Pairing a minibinder with an arginine-rich edge of a hydrogenase maturation protease

The target here is a hydrogenase maturation protease from Virgisporangium, and the binder is a minibinder of 76 residues. The site poses a mixed chemical problem. One exposed target strand offers its backbone for pairing, as if waiting for one more strand in a sheet. Its side chains are less uniform: greasy valine, isoleucine and methionine sit among histidines and several positively charged arginines. A binder has to line up its own backbone, cover the greasy patches, and give the arginines something polar or negative to meet.

Nothing below is measured: the structures are computed, and the effect of each mutation is inferred from how a structure prediction model rates the interface.

Target sequence: MSTFDSADHRPPSPDHAGRPLVAALGDTNLHDNGVGPAVLQHLAGRGLDVTLVSCDAETTASADFWRDRDLAILVEPICVQPCHPGRVHRMVMPRPGAGSLLVFAVETGDVGNGQGMSPAVAAATRRVADAIAAELTPTDPPVRGRPLPSHRQVQVAMP
Starting binder sequence: MSKYKYVVSSIMKNKGDSAVIQKLSKHLNNPYVEHIPIKEGTYVALYFESEKEAKAQLKKLRKNLPEYDFKPVKLQ

Predicted starting complex, target first:
């Protein structure tokens, strides 16, 4: 089983309709590539009502994997050249099947064999965990989407 | 994420997330980027921890990527 401590060390909570899902890609044996599992580790100790899964990219392409989740989140390492290790990209993408997928992509530097992440990627791990925890925290009144701040000028960019 | 008070933004027309990531890779040193899909392409919001850093990076972005018309954004 590749699930984290909160799933392995206590009786499984029944998965309920719509339970949020956070999936992570990456390999703890490949330095910065371990950022996904590290984010799950940080989340597991927080008592959140969330399913945490370490998996591969093929699994995340399945509509069945994401089906009926109120919130679907993916954490993945990305390789970019030139890179800025620890830079986080928050992206809203279509979910396989129907609905939206929130993606936190973290730029990596050293992904060679070995344990431990660079300081910048380790700091990004904490930032991503905090951002995901905020996404999972209930907010006041329902039906508020995640709006752009009015001053971001998406409408102003229109002539 | 709440500590990032200073935002620089652009509409990167006809560019998806992969292209945005590649364009930013050479020119920017900031910890956090939001990608927001819109009809025209991608609205990019670049977050900075300080005004000094935001102003310095905005100058570099305008020099190196003038086609994207990066602008400062005041958060409410």

In the starting design, binder strand 2 (Tyr32 to Pro37) runs along target residues Val88 to Val92, with backbone hydrogen bonds from Val33 and His35. Binder helix 1 adds Ile21, which lies against target Ile78, Val80 and His89. The loop before strand 2 pairs Pro31 with target Val88. Near the binder's start, Met1 and Tyr4 meet target Arg127. This design is the first parent, and each later design is compared with the best one so far.

1. Q: Kindly let me know what you would expect p.Ala45Val, in binder strand 3, to do to the strength of binding, if anything.
A: Probably weaken it, and by a large margin in the prediction. Ala45 has no steady contact with the target in the parent, and with Val45 the model no longer settles on a reliable way of docking. Valine is bulkier than alanine, so the extra size may disturb the binder around this position. The starting design remains the parent.

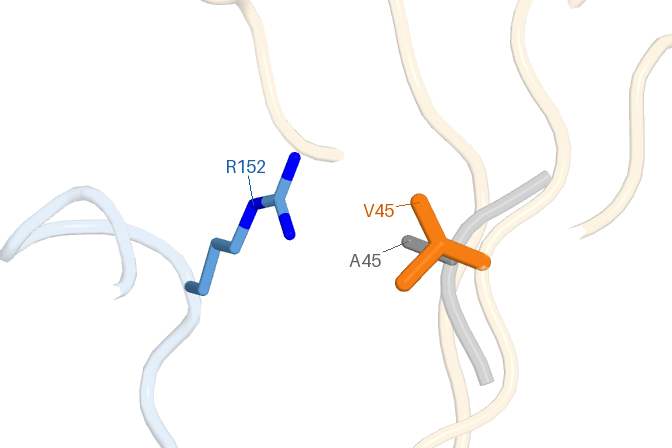
Close-up of p.Ala45Val laid onto the parent's pose, with the old side chain in gray, the new one in orange and target Arg152 in blue. Throughout, dashed lines are the polar contacts of just the one model drawn; a bond that most other predictions lack is treated as absent in the text.

2. Q: If the binder carried p.Tyr47Trp, also in strand 3, would its binding to the target get stronger?
A: No, it would weaken instead, and the predicted loss is large. Tyr47 makes no steady contact with the target, yet with Trp47 the docked arrangement can't be trusted. Since no contact is there to be lost, the harm may come from fitting a larger ring into the binder itself. The parent is unchanged.

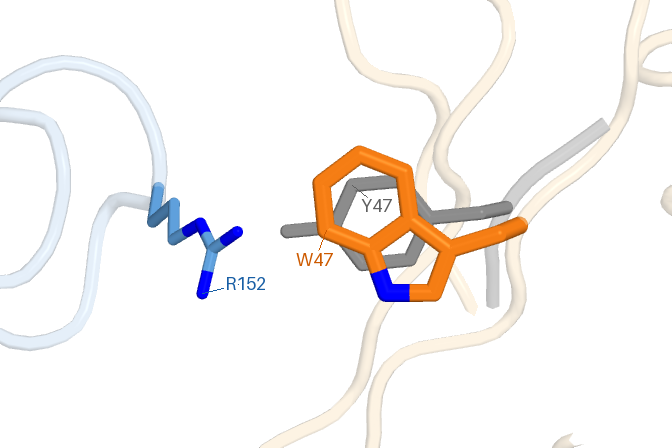
Close-up of p.Tyr47Trp laid onto the parent's pose, with target Arg152.

3. Q: Would the binder bind better or worse after p.Tyr47Gln?
A: Worse, apparently, though the predicted drop is smaller than for tryptophan at the same position. Gln47 has no steady target contact either, but the binder shifts on the target. Binder Ile36 now reaches target Val154, while Ile21 gives up target Ile78. Glutamine lacks tyrosine's aromatic ring, which may be doing a job inside the binder. Tyr47 stays.

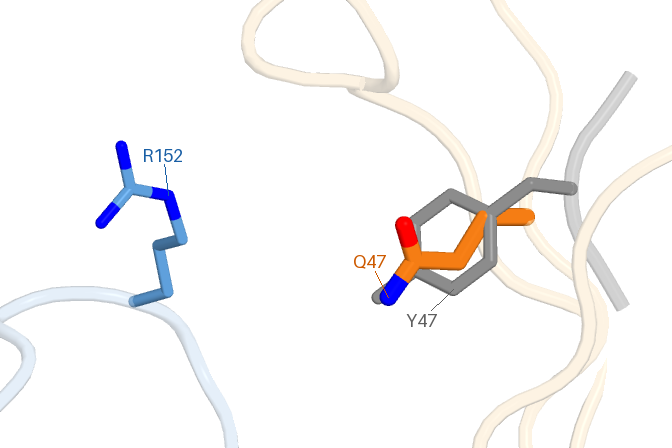
Close-up of p.Tyr47Gln, with target Arg152.

4. Q: Rate p.Pro31Glu, p.Leu46Ala and p.Val73Glu, made together, as a modification to the binder's binding.
A: Beneficial, most likely, with a large predicted gain. Residue 31 sits in the loop before strand 2, and Glu31 keeps the backbone pairing with target Val88 that Pro31 had. It also adds a salt bridge to target Arg127, a natural match of negative with positive charge. Positions 46 and 73, in strands 3 and 4, have no steady target contact before or after. The binder shifts slightly, and the backbone of Asn30 gains a hydrogen bond to target His84. The new salt bridge is a plausible contributor, but the three mutations arrive together and their shares can't be separated. All three carry forward in the new parent.

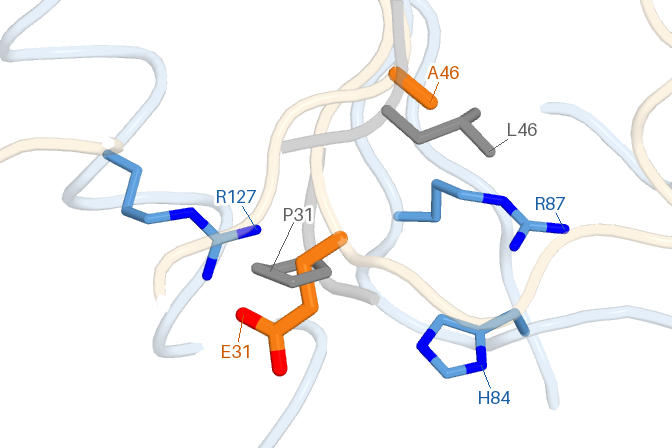
Close-up of p.Pro31Glu and p.Leu46Ala, with target His84, Arg87 and Arg127.

5. Q: Does p.Asn30Pro, in the loop beside Glu31, make this binder stickier to the target?
A: No, less sticky, and the predicted loss is large. In the parent, the backbone of Asn30 hydrogen-bonds to target His84 and Arg87. Pro30 keeps only a faint touch on Arg87. Proline has no backbone N-H to offer, which probably makes it a poor fit where the backbone does the work. The binder shifts, and its Glu34 picks up a salt bridge with target Arg90, but that doesn't make up the difference. Asn30 stays in the parent.

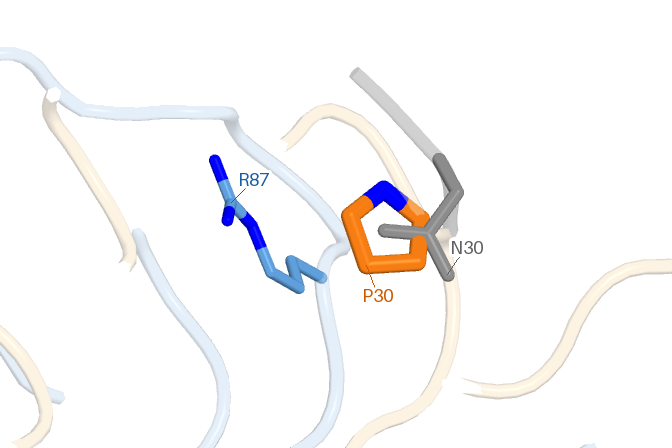
Close-up of p.Asn30Pro, with target Arg87.

6. Q: Kindly let me know what you would expect p.His35Met, in the middle of strand 2, to do to the strength of binding, if anything.
A: Probably weaken it, again by a large predicted margin. His35 hydrogen-bonds to target His89, lies against His89 and Met91, and pairs its backbone with Arg90 and Val92. Met35 keeps the backbone pairing and still covers His89 and Met91, but the side-chain hydrogen bond is gone. Methionine can fill the space but not replace that polar contact, which is the likeliest reason for the loss. A new hydrogen bond from binder Asn29 to target His84 doesn't rescue the design. The parent keeps His35.

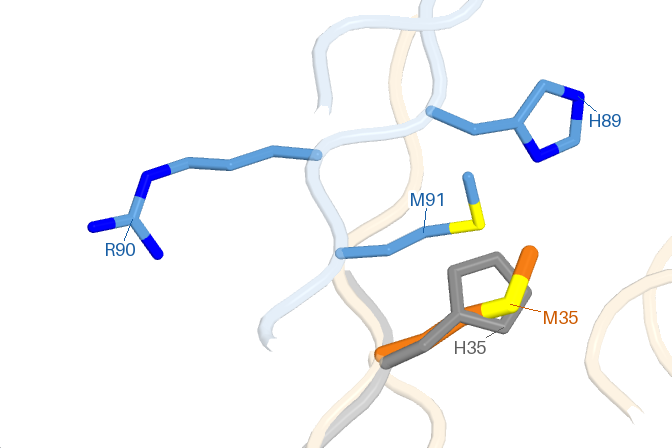
Close-up of p.His35Met, with target His89, Arg90 and Met91.

7. Q: If the binder carried p.Pro37Ala and p.Ala45Ser together, would its binding to the target get stronger?
A: Yes, it would get stronger, by a clear predicted step. At the end of strand 2, Pro37 rests against target Val92, whereas Ala37 forms backbone hydrogen bonds with target Val92 and Ala157. Alanine has the backbone N-H that proline lacks, so the strand can probably pair further along. Ser45 makes only a light contact with target Arg146. Elsewhere, Met1 reaches target Arg127, Tyr43 meets Pro149, and Glu73 forms a salt bridge with Arg146. The pair was not split, so neither mutation earns the credit alone. Both carry forward in the new parent.

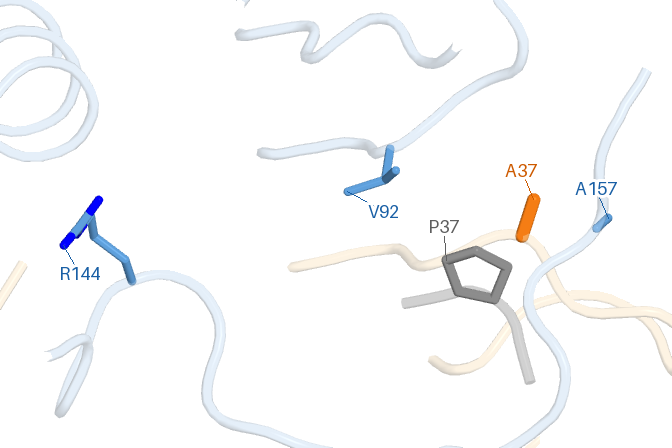
Close-up of p.Pro37Ala, with target Val92, Arg144 and Ala157.

8. Q: Would the binder bind better or worse after p.Val7Ala, p.Gln22Glu and p.Asn29Thr, all at once?
A: Worse, apparently, by a plain predicted margin. Val7, in strand 1, loses a light touch on target Arg146 when it becomes alanine. Gln22, in helix 1, hydrogen-bonds to the backbone of target Gln81, and Glu22 does not. Asn29 lies against target His84, while Thr29 only grazes His84 and Arg87. Several neighbors also let go: Met1 from target Arg127, Ile21 from Val80, and Asn30 from Arg87. Ser25 gains a hydrogen bond to target Glu107. The likeliest reading is many small losses at once, with no single culprit shown. None of the three is kept.

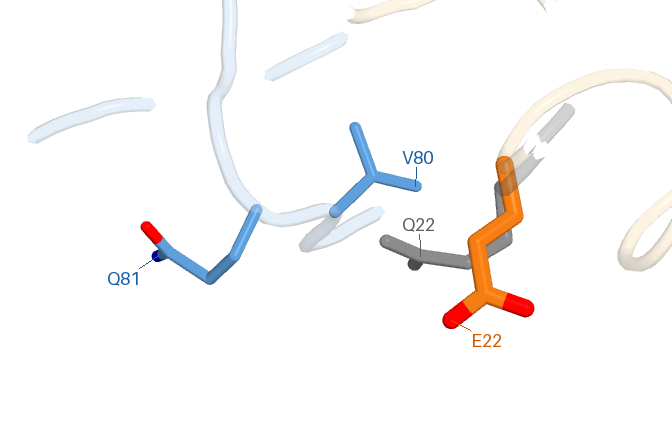
Close-up of p.Gln22Glu, with target Val80 and Gln81.

9. Q: Rate p.Ser45Gly as a modification to the binder's binding.
A: Harmful, most likely, with a plain predicted loss. Ser45 touches target Arg146 only lightly, and Gly45, with no side chain, doesn't touch it at all. The nearby salt bridge from binder Glu73 to Arg146 goes too, as do the contacts of Met1 with target Arg127 and Asn30 with Arg87. Ser25 gains contact with target Val80. Glycine also makes a strand more flexible, which may loosen this edge of the binder. Ser45 stays in the parent.

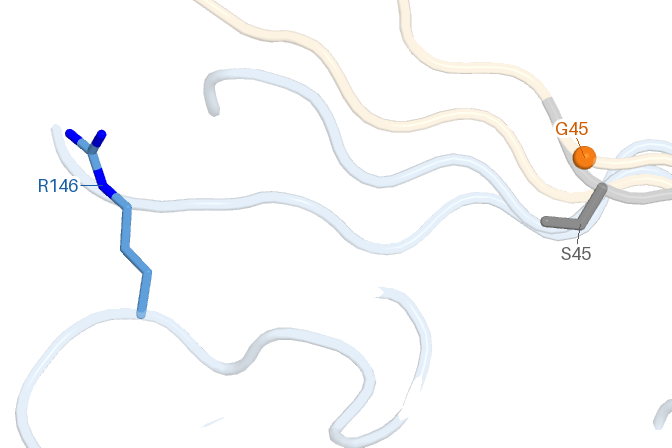
Close-up of p.Ser45Gly, with target Arg146.

10. Q: Does the pair p.Ile21Leu and p.Gln22Asn, side by side in helix 1, make this binder stickier to the target?
A: No, less sticky, by a plain predicted margin. Ile21 covers target Ile78, Val80 and His89, but Leu21 keeps only a slight contact with Val80. Asn22 holds on to the hydrogen bond with the backbone of target Gln81 and also lies against that residue. The visible loss is therefore mostly at position 21, where leucine is just as greasy but differently shaped. Asp17 also leaves target Met91, and Glu73 loses its salt bridge with Arg146. The two mutations were not tested apart here, and the parent keeps Ile21 and Gln22.

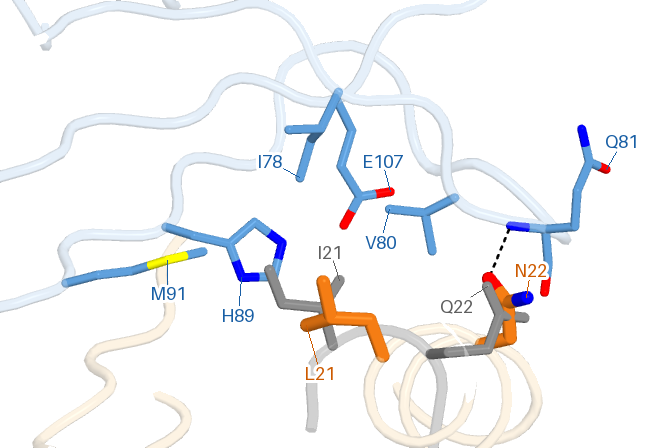
Close-up of p.Ile21Leu and p.Gln22Asn, with target Ile78, Val80, Gln81, His89, Met91 and Glu107.

11. Q: Kindly let me know what you would expect p.Gln22Glu, this time on its own, to do to the strength of binding, if anything.
A: Probably nothing; the prediction is about level with the parent. Glu22 loses the hydrogen bond to the backbone of target Gln81. Also missing are one backbone pairing between His35 and target Val92, Tyr43's contact with Leu148, and the salt bridge from Glu73 to Arg146. That these losses cost so little suggests that none of them is decisive. It also makes this mutation an unlikely sole cause of the loss in design 8. With no gain to keep, the parent retains Gln22.

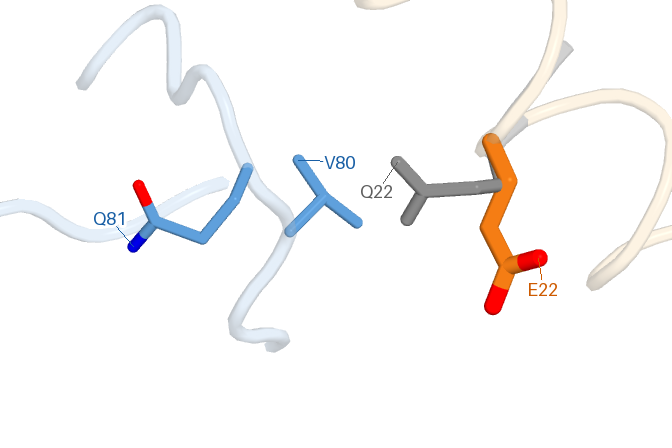
Close-up of p.Gln22Glu, with target Val80 and Gln81.

12. Q: If the binder carried p.Tyr4Phe, p.Lys26Arg and p.Tyr32Arg together, would its binding to the target get stronger?
A: No, it would weaken instead, with a large predicted loss and no dependable docked arrangement. In the parent, Tyr4 lightly touches target Arg127, Lys26 lies against Pro82, and Tyr32 covers Val88 and Arg90 from strand 2. Arg32 would bring a positive charge close to target Arg90, and like charges repel, so this is a reasonable suspect. The design doesn't isolate it from the other two, however. All three are dropped.

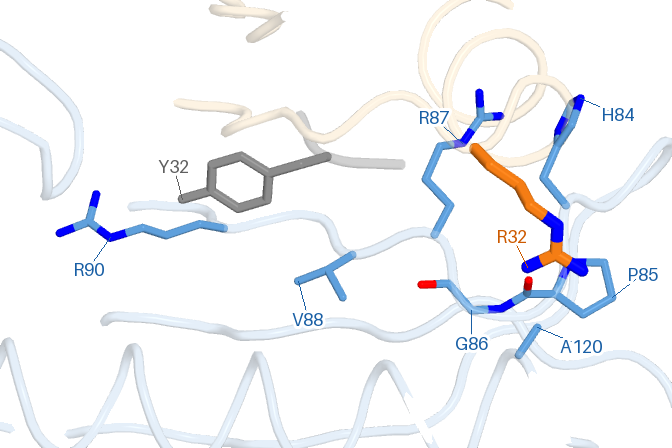
Close-up of p.Tyr32Arg laid onto the parent's pose, with target His84, Pro85, Gly86, Arg87, Val88, Arg90 and Ala120.

13. Q: Would the binder bind better or worse after p.Ile21Asn?
A: Worse, apparently, and by a large predicted margin. Ile21 covers target Ile78, Val80 and His89. Asn21 gains a hydrogen bond to His89 but no longer covers the two greasy residues. A polar side chain is probably a poor partner for that patch, and one hydrogen bond doesn't compensate. The binder also shifts, losing Met1's contact with target Arg127 and Glu73's salt bridge with Arg146. Ile21 stays.

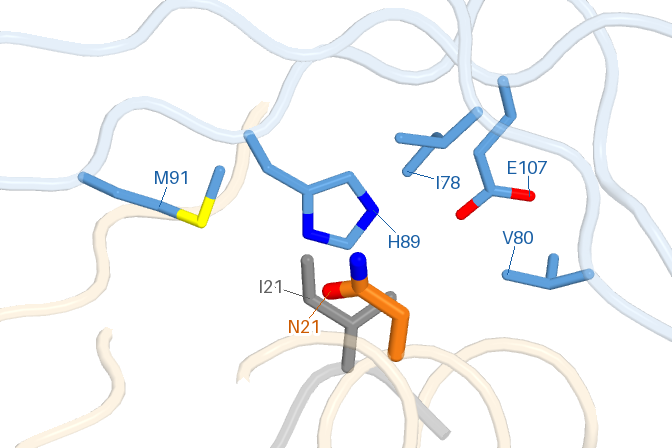
Close-up of p.Ile21Asn, with target Ile78, Val80, His89, Met91 and Glu107.

14. Q: Rate p.Glu73Phe, in strand 4, as a modification to the binder's binding.
A: Harmful, most likely, with a large predicted loss. Glu73 forms a salt bridge with target Arg146, while Phe73 lies against target Gln153 instead. The binder moves, and its Lys55 comes to rest on target Met158. Swapping a negative charge for a large, greasy ring beside arginines is probably a bad trade. The lost salt bridge can't be the whole story, because design 11 loses it too and holds level. Glu73 stays in the parent.

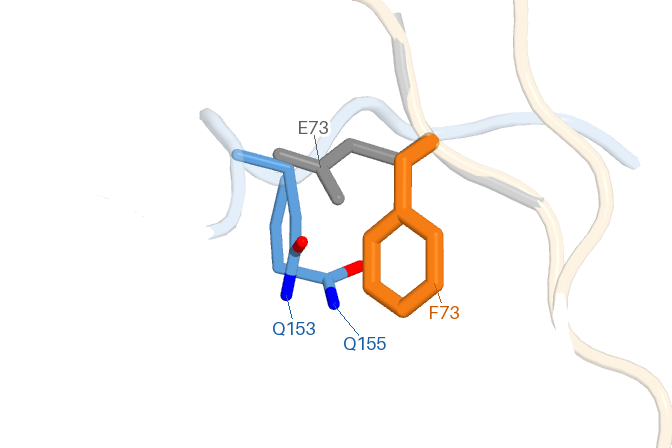
Close-up of p.Glu73Phe, with the old binder laid onto the new pose and target Gln153 and Gln155.

15. Q: Does p.Met1Tyr together with p.Asn30Trp make this binder stickier to the target?
A: No, less sticky, by a large predicted margin, and the model finds no docking it can stand behind. Met1 lies against target Val88 and Arg127 in the parent, and Asn30 hydrogen-bonds to Arg87. Trp30 is far larger than asparagine and may simply not fit the loop, but Tyr1 could share the blame. Both positions revert to the parent's residues.

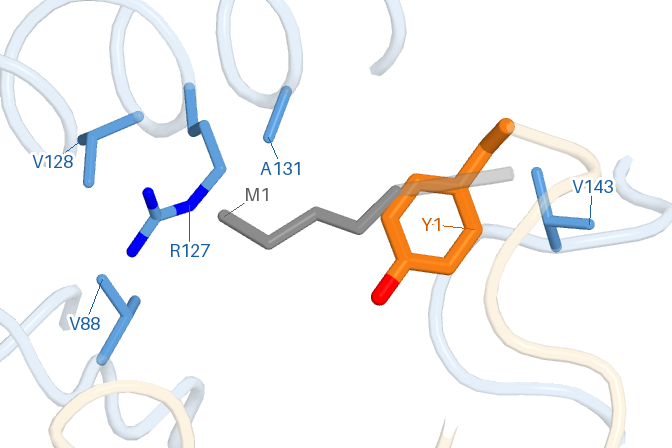
Close-up of p.Met1Tyr laid onto the parent's pose, with target Val88, Arg127, Val128, Ala131 and Val143.

16. Q: Kindly let me know what you would expect p.Lys15Leu, in a loop away from the target, to do to the strength of binding, if anything.
A: Probably strengthen it, by a plain predicted margin. Neither Lys15 nor Leu15 has a steady contact with the target. Elsewhere the contacts trade places: Tyr4 gains a hydrogen bond to target Arg127, and Ser25 takes over from Gln22 in bonding to the backbone of Gln81. His35 loses some of its packing on target His89 and a backbone pairing with Val92. These exchanges don't clearly explain the gain. Leu15 carries forward in the new parent.

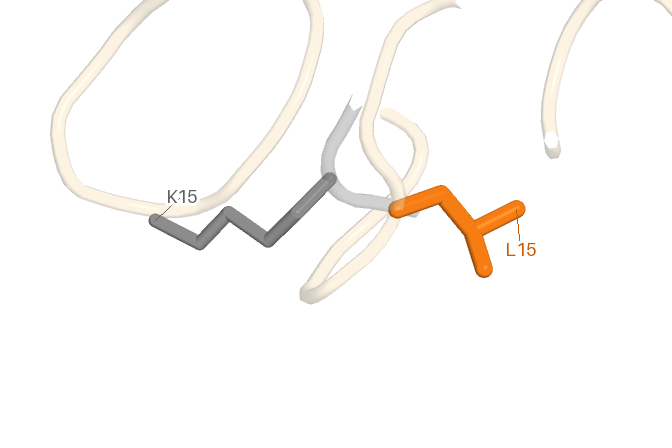
Close-up of p.Lys15Leu, with no target residue close enough to be drawn.

17. Q: If the binder carried p.Glu31Asp and p.Ile36Leu together, would its binding to the target get stronger?
A: No, binding would stay about the same in the prediction. Asp31 keeps the backbone pairing with target Val88, and it now lies against Arg127 with a backbone hydrogen bond to it. Leu36 moves from target Pro149 to Leu148. Both swaps are conservative, keeping negative charge at 31 and a greasy side chain at 36, which fits the level result. The parent keeps Glu31 and Ile36.

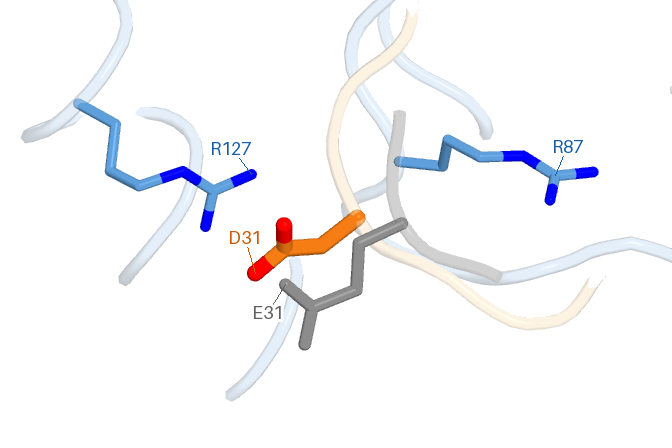
Close-up of p.Glu31Asp, with target Arg87 and Arg127.

18. Q: Would the binder bind better or worse after p.Asn30Ser, p.Glu31Phe and p.Ile36Glu, made together?
A: Worse, apparently, with a large predicted loss and no reliable docked arrangement. In the parent, Asn30 hydrogen-bonds to target Arg87, Glu31 pairs its backbone with Val88, and Ile36 lies against Pro149. Phe31 removes a negative charge near arginines, and Glu36 puts a charge where a greasy side chain sat. Either could plausibly hurt, but the combination can't say which does. None of the three is kept.

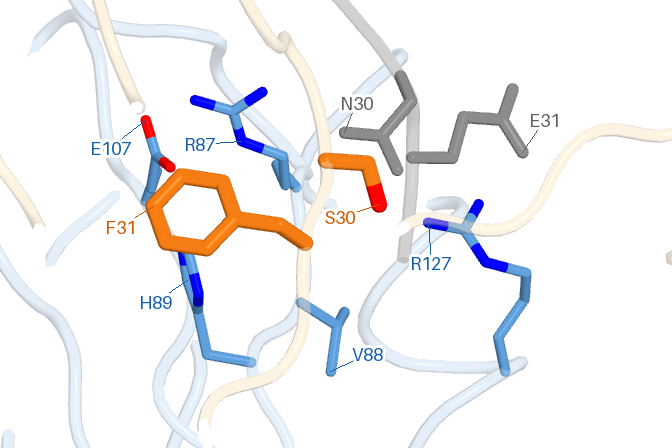
Close-up of p.Asn30Ser and p.Glu31Phe laid onto the parent's pose, with target Arg87, Val88, His89, Glu107 and Arg127.

The best design overall is therefore the parent that emerged from design 16. It differs from the start by p.Lys15Leu, p.Pro31Glu, p.Pro37Ala, p.Ala45Ser, p.Leu46Ala and p.Val73Glu, and its predicted binding is far better than the start's.

Final binder sequence: MSKYKYVVSSIMKNLGDSAVIQKLSKHLNNEYVEHIAIKEGTYVSAYFESEKEAKAQLKKLRKNLPEYDFKPEKLQ

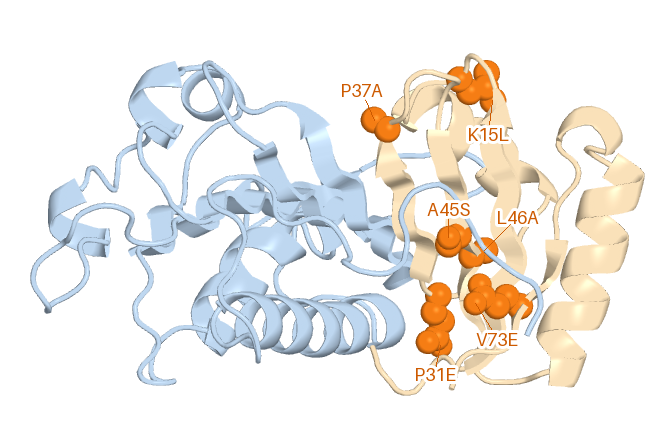
The whole final complex, with the target in pale blue, the binder in pale orange and the side chains that differ from the start as orange spheres.

What does this target want from a binder? The predictions favor a strand that pairs closely with target residues Val88 to Arg90, held by the backbones of binder Glu31, Val33 and His35. Position 35 favors histidine, which hydrogen-bonds to target His89; methionine covers much the same surface and still loses heavily.

In helix 1, position 21 favors isoleucine over the greasy patch of Ile78 and Val80. Asparagine alone is strongly disfavored there, and leucine fares worse in a pair with a change at 22. Position 22 itself looks tolerant, since glutamate alone makes little difference.

In the loop, position 30 favors asparagine. Proline alone is costly, while serine and tryptophan fail only in company, so their own effects remain open. Position 31 appears to suit a negative side chain near target Arg127, with glutamate arriving in a winning trio and aspartate holding level beside a second change. At position 73, glutamate is favored over phenylalanine, and in the final model it forms a salt bridge with target Arg152.

Some positions matter without touching the target much. Position 45 favors a small side chain: valine is harmful in the start, glycine is harmful later, and serine comes in with a winning pair. Tyr47 is best left alone, and leucine at 15 helps for reasons the contacts don't reveal.

The predictions advise against proline where the backbone must pair, polar side chains over the greasy patch, and bulk in tight spots. Added positive charge near the target's arginines is also a risk, though the one design that tries it changes two other residues as well. The final binder still holds Lys3 close to target Arg127, an untested spot where like charges meet.